Designing an antibody Fv against a Fido domain-containing protein

The target is a Fido domain-containing protein from Actinomycetes, or possibly one domain of it.

Target sequence: MIEYLTVEDLLALAEDLRVPKIRDLGLLDSAAHRPQVSLMGQDAYPTLHEKAAVLLESVVRNHPLIDGNKRLSWMATFVFYGLNGHDLDAPEDDAYDLVIAMSTGSRTYQDASVELARWAKPLG

Starting antibody: VH: QVQLQESGPGLVKPSQTLSLTCSFSGFSISDRYQNFGWIRQPSGKGLEWLAHIEVDDYKEYNPSLKSRLTISKDTSKNQVSLKITSVTAADTAVYFCAHKYDDRTAYAYWGQGTLVTVSS VL: DIQMTQSTSSLSASVGDRVTITCRASQSIDGYLNWYQQKPGKAVKLLIYYTDELQSGVPSRFSGSGSGTDYTLTISSLQQEDFATYFCQQSYSIDRTFGQGTKLEIK

Predicted complex (target, then binder):
């Protein structure tokens, strides 16, 4: 039902953003897999918006790239919603502020999921 | 519009800690999309990148110097600072602070530089 | 560690000349190459980033080109204010190294 980004998808997005050398491919792969993690046989992040929030958080905090991790985290989130039938209608500055808050830990992924849900609009 | 000014001690004795401050005008260092760095130029030599700090306090250091460097921000004073511990004559240089936008890798605006001499 | 080499340490040229300054990386840097201008007593000025992107406010007589390991800065018609030292910098790898500089002097 839910479609997930692969590490290959994140690499393609990084190329589109003209980001420099990949620092750690394993950290990028880890970020790609976090939304589908299972804890004790249960989906750790059961909603679309929680999955999007932890994808964003992992990319921005894991620092898999030399530079551009914040831009990649937002682009990956935007594309994740697109794969799952949603447009992400956020003002550019508000999106930046959310990414900063996630990178510093001042907002939890649960808080971020609420904000993302407000911006996510079904396509078509 | 964007103006940067380095401030430093001028002269530092070997083994001490060198402290540098960059003051900004024309914008706040907490404004969106702003990243800051330090570069130095030893006498008669080229430029050497030292450190980088982002709005979210993410920090990156030149690997060869990382153990001696600390970059920090003070948003209330609108300042970025660099400390270098255990200085030697090799740390004698003109020190520049610089600014870049987060959508590119090049530093767009630089200060005039401040000379620091480590006298042995 | 990526080494940047500017093989010419100084150039002499006259106003109106076309000038080319070269920079070589020790490995491919995928176009992550910036050019800076330095004059004594003045702040360092960004000219070009990402090989050929002209910084805002920089005259169009400046241009950049290159790929892989080999990059050039070109000044199409040299002006008096262009006498300065020019540095390349790679921003591909974490060390973000600079070339040694090329000083452009009036003939």
């Amino acid at each position: 039902m839910i479609e997930y980004l692969t590490v290959e998808d994140l690499l393609a997005l990084a190329e589109d953003l003209r980001v420099p050398k990949i620092r750690d491919l394993g950290l990028l792969d880890s970020a790609a897999h976090r939304p589908q993690v299972s804890l004790m046989g249960q989906d750790a992040y059961p909603t679309l918006h929680e999955k999007a929030a932890v994808l964003l958080e992992s990319v921005v905090r894991n620092h898999p790239l030399i530079d551009g991790n914040k831009r990649l985290s937002w682009m990956a989130t935007f594309v994740f919603y697109g794969l799952n039938g949603h447009d992400l209608d956020a003002p550019e500055d508000d999106a930046y502020d959310l990414v900063i808050a996630m990178s510093t830990g001042s907002r939890t992924y649960q808080d971020a999921s609420v904000e993302l849900a407000r911006w996510a609009k079904p396509l078509g | 519009q964007v103006q940067l000014q380095e401030s430093g001690p001028g002269l530092v004795k070997p083994s001490q800690t060198l402290s540098l401050t960059c003051s900004f005008s024309g914008f706040s260092i907490s404004d969106r999309y702003q990243n800051f760095g330090w570069i130095r130029q030893p006498s008669g030599k080229g430029l050497e990148w030292l450190a980088h700090i982002e709005v979210d306090d993410y920090k990156e250091y030149n690997p060869s110097l990382k153990s001696r460097l600390t970059i920090s921000k003070d948003t209330s004073k609108n300042q970025v600072s660099l400390k270098i511990t255990s200085v030697t004559a090799a740390d004698t240089a003109v020190y520049f602070c610089a600014h870049k936008y987060d959508d590119r890798t090049a530093y767009a605006y630089w200060g005039q530089g401040t000379l620091v001499t480590v006298s042995s | 560690d990526i080494q940047m080499t500017q093989s010419t340490s100084s150039l002499s040229a006259s106003v109106g000349d076309r000038v080319t300054i070269t920079c070589r990386a020790s490995q491919s840097i995928d176009g992550y190459l910036n050019w800076y201008q330095q004059k004594p007593g003045k702040a360092v000025k960004l000219l070009i980033y990402y090989t050929d992107e002209l910084q805002s406010g920089v005259p169009s007589r400046f241009s950049g080109s290159g790929s892989g390991t080999d990059y050039t800065l070109t000044i199409s018609s040299l002006q008096q204010e262009d006498f300065a030292t020019y540095f390349c910098q790679q921003s591909y790898s974490i060390d973000r190294t600079f070339g040694q500089g090329t000083k452009l002097e009036i003939k």

The site spans loops around Arg18 and Asp67 and helical stretches around Lys70 and Tyr96. Antibody residues carry H: (heavy) or L: (light), target residues have no prefix, and numbering is sequential along each chain. All complexes are modelled, so the outcomes drawn from them are predictions rather than measurements. Each round mutates the current lead, initially the starting antibody, and is compared with it.

1. Problem: What does H:p.Asp102Trp do? Solution: It is predicted to be neutral and is not kept. Aspartate only grazes Arg71 and Tyr96, whereas tryptophan rests against both and against Lys70, and H:Asp103 gains contact with Arg71. The extra packing brings no evident advantage.

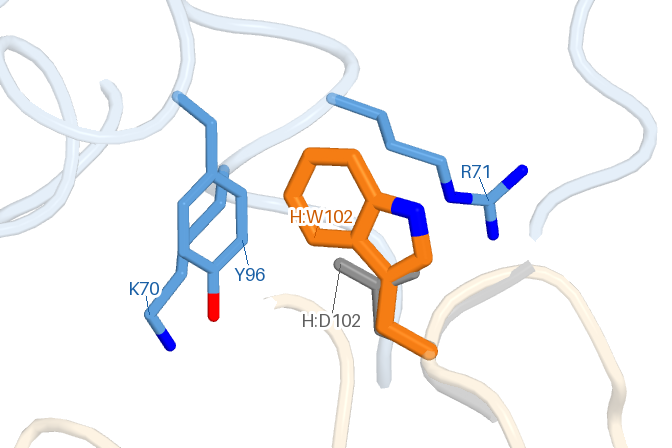
H:p.Asp102Trp near Lys70, Arg71 and Tyr96, with the old side chain gray, the new one orange and target residues blue. These views use one predicted model apiece and draw its polar contacts as dashes; some don't hold up in repeat predictions, and the text doesn't count them.

2. Problem: How does H:p.Tyr58His + L:p.Ile94Trp fare? Solution: The pair is predicted to destabilize the complex and is dropped. Histidine preserves tyrosine's contact with His63 but loses its hydrogen bond to Arg23. Tryptophan lies against Ile66, where isoleucine skimmed Ile66 and Arg23. Losing Arg23 may matter, but neither mutation is isolated.

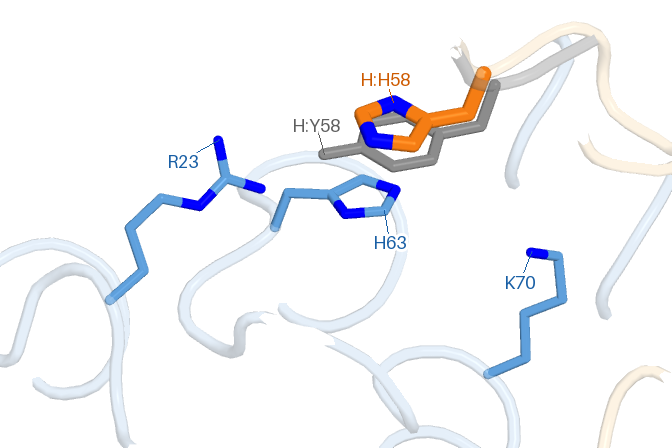
H:p.Tyr58His with Arg23, His63 and Lys70.

3. Problem: What follows from L:p.Tyr50Trp + L:p.Ser93Asp? Solution: The combination is predicted to be beneficial and becomes the current lead. Either ring at L:50 leans on Arg18. Serine hardly reaches Lys21, while aspartate sits against it and forms a salt bridge. That charge pairing plausibly helps, although the two mutations' effects are not separated.

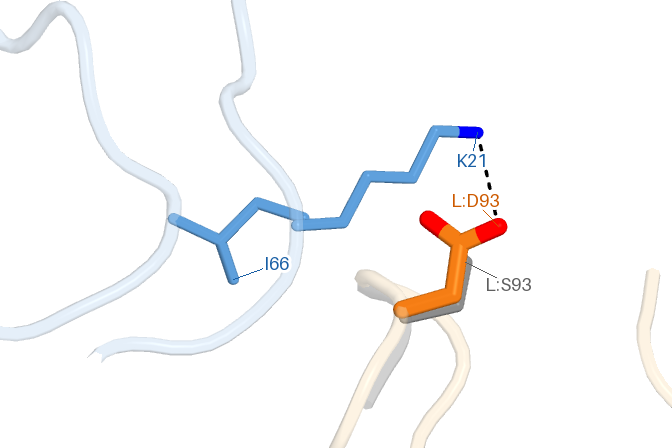
L:p.Ser93Asp with Lys21 and Ile66.

4. Problem: What is the effect of L:p.Ile94Leu? Solution: Predicted stability is about the same, so isoleucine stays. It brushes Arg23 and Ile66, and leucine brushes only Ile66. Reshaping such a marginal contact apparently matters little.

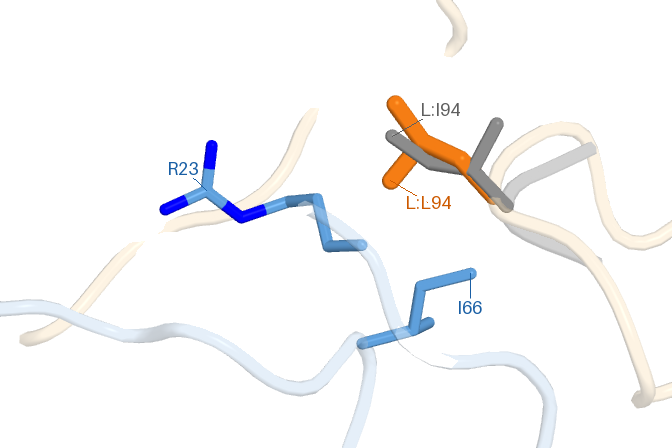
L:p.Ile94Leu with Arg23 and Ile66.

5. Problem: How does H:p.Asp102Glu fare? Solution: It is predicted to stabilize the complex and is carried forward. In the current lead, aspartate makes a backbone hydrogen bond to Arg71. Glutamate instead packs against Tyr96 and hydrogen-bonds to it. Its extra methylene probably supplies the reach, outweighing the lost salt bridge between H:Lys100 and Asp67.

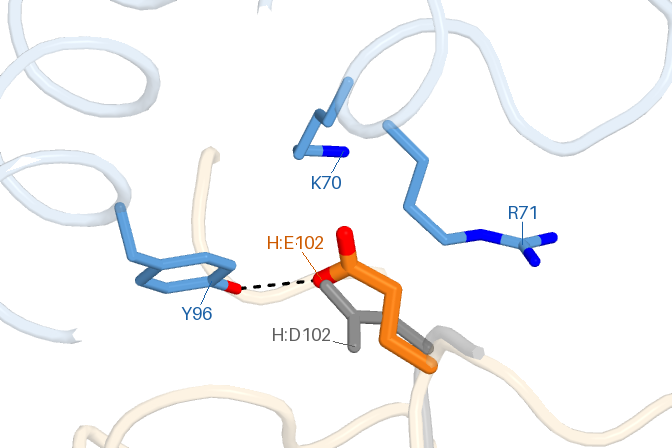
H:p.Asp102Glu with Lys70, Arg71 and Tyr96.

6. Problem: What does H:p.Glu54Tyr + H:p.Asp56Tyr do? Solution: The pair is predicted to be strongly deleterious and is discarded. Both acids form salt bridges with Lys70, and H:Asp56 also touches Ile100 and hydrogen-bonds to Ser103. The variant cannot be placed reliably, so its contacts are unknown. Bulky, neutral rings presumably make poor partners for Lys70.

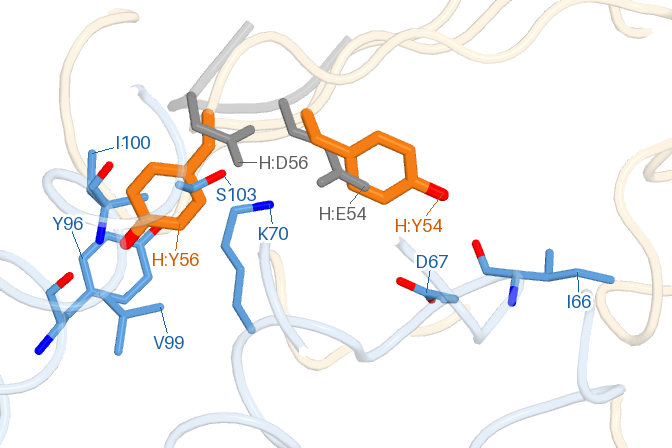
H:p.Glu54Tyr + H:p.Asp56Tyr laid onto the earlier design's pose, near Asp67, Lys70, Ile100 and Ser103.

7. Problem: What happens with H:p.Phe36Trp + L:p.Tyr32Phe? Solution: This variant is predicted to be beneficial and takes over as the current lead. Phenylalanine gives up tyrosine's hydrogen bonds to the Arg18 and Val19 backbone but still covers Arg18, Val19 and Pro20. Neither residue at H:36 steadily touches the target, and H:Lys100 regains its bridge to Asp67. The benefit may be indirect and cannot be assigned to either mutation.

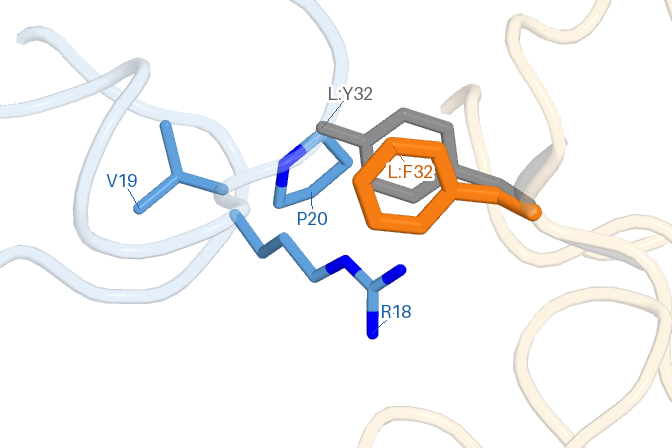
L:p.Tyr32Phe with Arg18, Val19 and Pro20.

8. Problem: What follows from L:p.Phe32Trp? Solution: The mutation is predicted to be neutral, and phenylalanine remains. Both rings lie across Arg18, Val19 and Pro20, suggesting that the smaller already covers the useful surface.

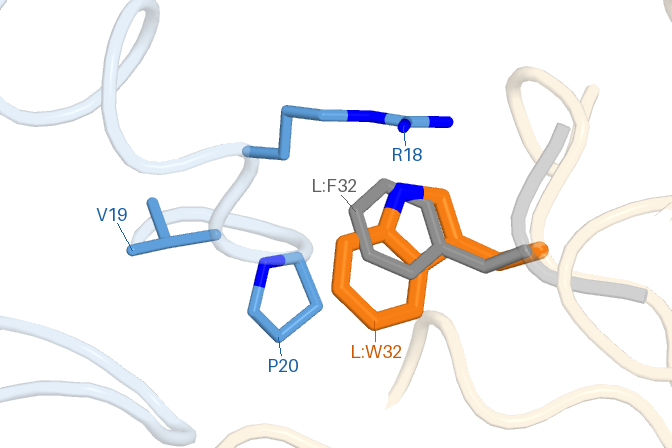
L:p.Phe32Trp with Arg18, Val19 and Pro20.

9. Problem: How does H:p.Asp103Glu + L:p.Asp93Tyr compare? Solution: Little change is predicted, and neither is adopted. Either acid at H:103 rests on Arg71. Tyrosine keeps aspartate's contact with Lys21 without the salt bridge, so that bridge appears replaceable, at least in this combination.

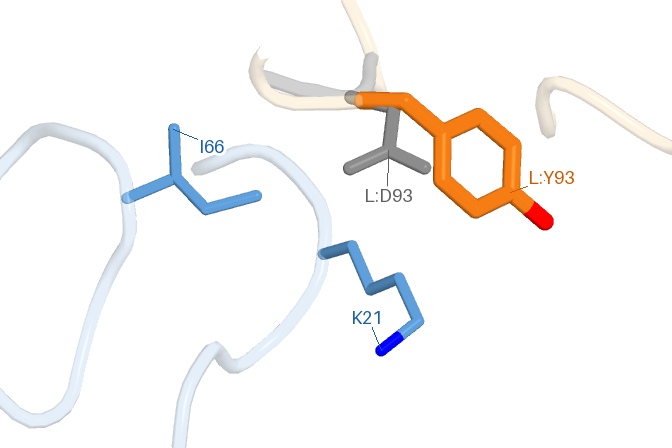
L:p.Asp93Tyr with Lys21 and Ile66.

10. Problem: What is the effect of H:p.Arg32His + H:p.Lys100Gly? Solution: The pair is predicted to destabilize the complex greatly and is rejected. Histidine touches Glu92, Asp93 and Tyr96, but a hydrogen bond to Asp93 replaces arginine's salt bridges to Asp93 and Asp97. Glycine forfeits lysine's bridge to Asp67. H:Tyr33 also loses its hydrogen bond to Asp93, and packing at Ile100 recedes. Removing positive charges opposite target acids is the likely cost.

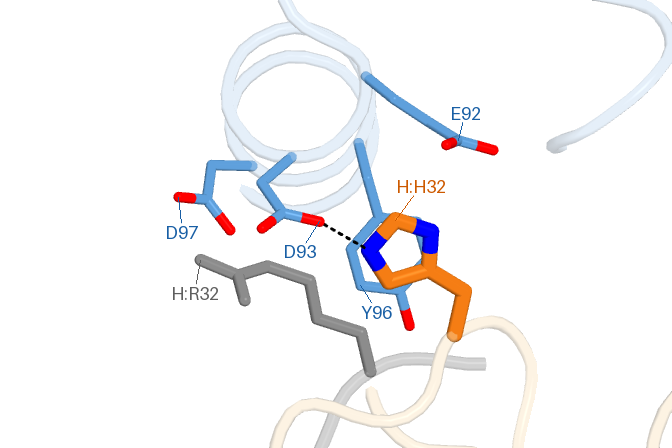
H:p.Arg32His with Glu92, Asp93, Tyr96 and Asp97.

11. Problem: What does H:p.Lys59Glu + H:p.Glu60Asp + L:p.Trp50Tyr do? Solution: The set is predicted to be neutral, and the current lead stands. H:59 has no lasting target contact either way, both acids at H:60 pair with Arg23, and both rings at L:50 meet Arg18. A new bridge from H:Glu102 to Lys70 yields no apparent net gain.

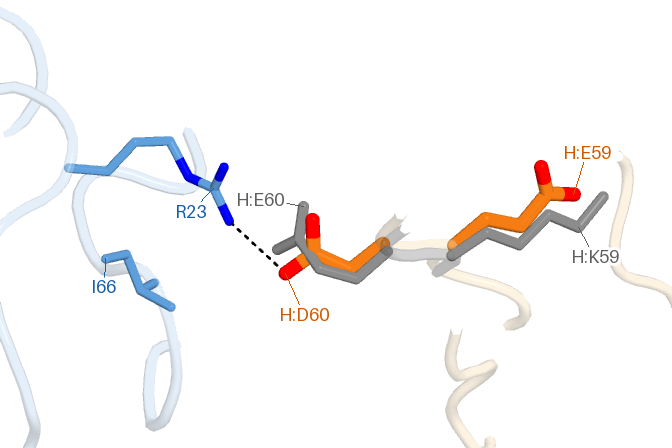
H:p.Lys59Glu + H:p.Glu60Asp with Arg23 and Ile66.

12. Problem: What happens with H:p.Arg32Tyr + L:p.Asp93Ser? Solution: The variant is predicted to be deleterious and is set aside. Tyrosine hydrogen-bonds to Asp93 and contacts Glu92 and Tyr96, but lacks arginine's bridges to Asp93 and Asp97. Serine surrenders the Lys21 bridge. H:Tyr33 gains packing but loses its hydrogen bonds to Asp93 and Tyr96. The new contacts seemingly cannot repay these polar losses.

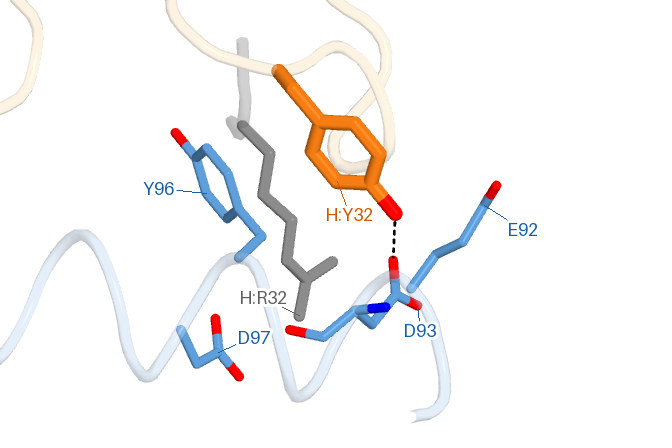
H:p.Arg32Tyr with Glu92, Asp93, Tyr96 and Asp97.

13. Problem: How does L:p.Glu53Trp + L:p.Asp93Leu + L:p.Ile94Phe fare? Solution: A large destabilization is predicted, so none is kept. Tryptophan loses glutamate's faint contact with Arg18, leucine touches Lys21 without pairing with its charge, and phenylalanine presses more fully on Arg23 and Ile66. Contacts from L:Tyr92 to the Lys21 backbone, L:Phe32 to Val19 and H:Lys100 to Asp67 also disappear. Together, these hydrophobic replacements may unseat the light chain.

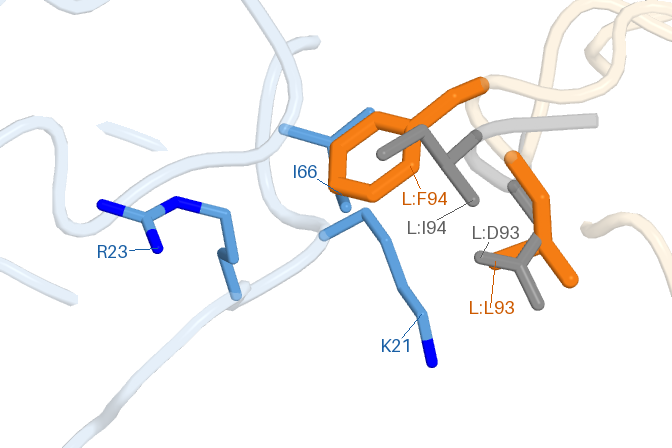
L:p.Asp93Leu + L:p.Ile94Phe with Lys21, Arg23 and Ile66.

14. Problem: What follows from H:p.Arg32Lys + H:p.Tyr33Thr + L:p.Ile94Trp? Solution: The trio is predicted to be strongly deleterious and is dropped. Lysine keeps the Asp97 bridge but not the one to Asp93. Threonine loses tyrosine's hydrogen bonds and scarcely reaches Tyr96, which H:Glu102 also releases. Tryptophan adds packing at Ile66. Erosion around Asp93 and Tyr96 is a plausible cause, though individual shares are unknown.

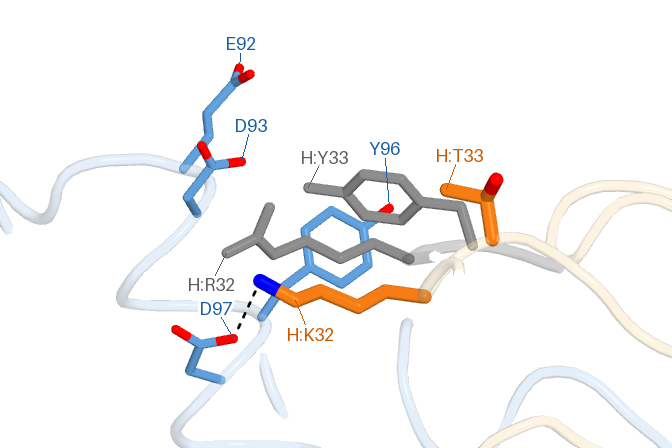
H:p.Arg32Lys + H:p.Tyr33Thr with Glu92, Asp93, Tyr96 and Asp97.

15. Problem: How does H:p.Lys100Arg + H:p.Arg104Ile + L:p.Trp50Ser compare? Solution: The set is predicted to stabilize the complex and becomes the current lead. H:Arg100 maintains lysine's salt bridge to Asp67. Isoleucine drops a glancing contact with Asp67, and serine abandons tryptophan's packing against Arg18. A guanidinium group at H:100 may suit the carboxylate better, but the contacts alone do not explain the gain.

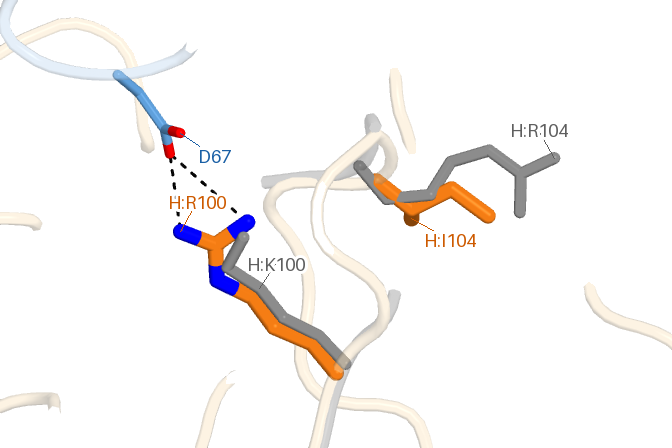
H:p.Lys100Arg + H:p.Arg104Ile with Asp67.

The round 15 design is the best overall, with a confidently modelled interface and a complex predicted to be far more stable than the starting one. Relative to the start, it carries H:p.Phe36Trp + H:p.Lys100Arg + H:p.Asp102Glu + H:p.Arg104Ile + L:p.Tyr32Phe + L:p.Tyr50Ser + L:p.Ser93Asp.

Final antibody: VH: QVQLQESGPGLVKPSQTLSLTCSFSGFSISDRYQNWGWIRQPSGKGLEWLAHIEVDDYKEYNPSLKSRLTISKDTSKNQVSLKITSVTAADTAVYFCAHRYEDITAYAYWGQGTLVTVSS VL: DIQMTQSTSSLSASVGDRVTITCRASQSIDGFLNWYQQKPGKAVKLLIYSTDELQSGVPSRFSGSGSGTDYTLTISSLQQEDFATYFCQQSYDIDRTFGQGTKLEIK

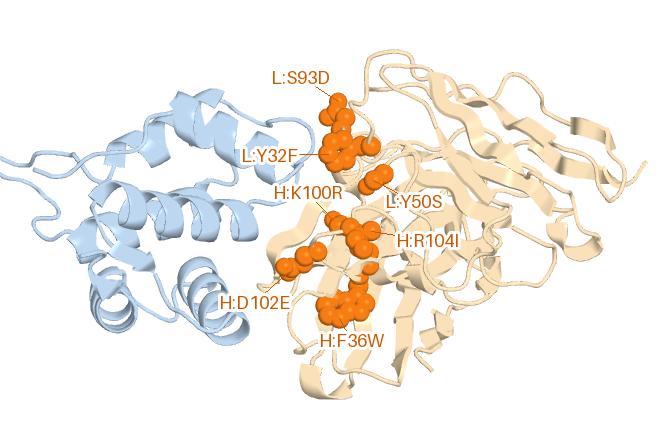
The whole final complex, with the target pale blue, the binder pale orange and side chains that differ from the start as orange spheres.

The predictions favor a binder that matches this target's charges patch by patch: arginine at H:32 for Asp93 and Asp97, acids at H:54 and H:56 for Lys70, and a basic residue at H:100 for Asp67. Tyr96 is held by H:Tyr33 and by glutamate at H:102, the only substitution predicted to help when tried alone.

On the light chain, they favor phenylalanine or tryptophan at L:32 over Arg18, Val19 and Pro20. Aspartate at L:93 suits Lys21, though tyrosine is tolerated in one combination. The final model also pairs L:Asp30 with Arg18, L:Arg96 with Asp67, and the L:Tyr92 backbone with that of Lys21. L:50 need not be aromatic.

The predictions argue against trading the heavy chain's central salt bridges for neutral side chains, weakening H:32 and H:33 together, or loading L:53, L:93 and L:94 with hydrophobic bulk. These warnings come from combined mutations, so they are firmer for the groups than for any single position.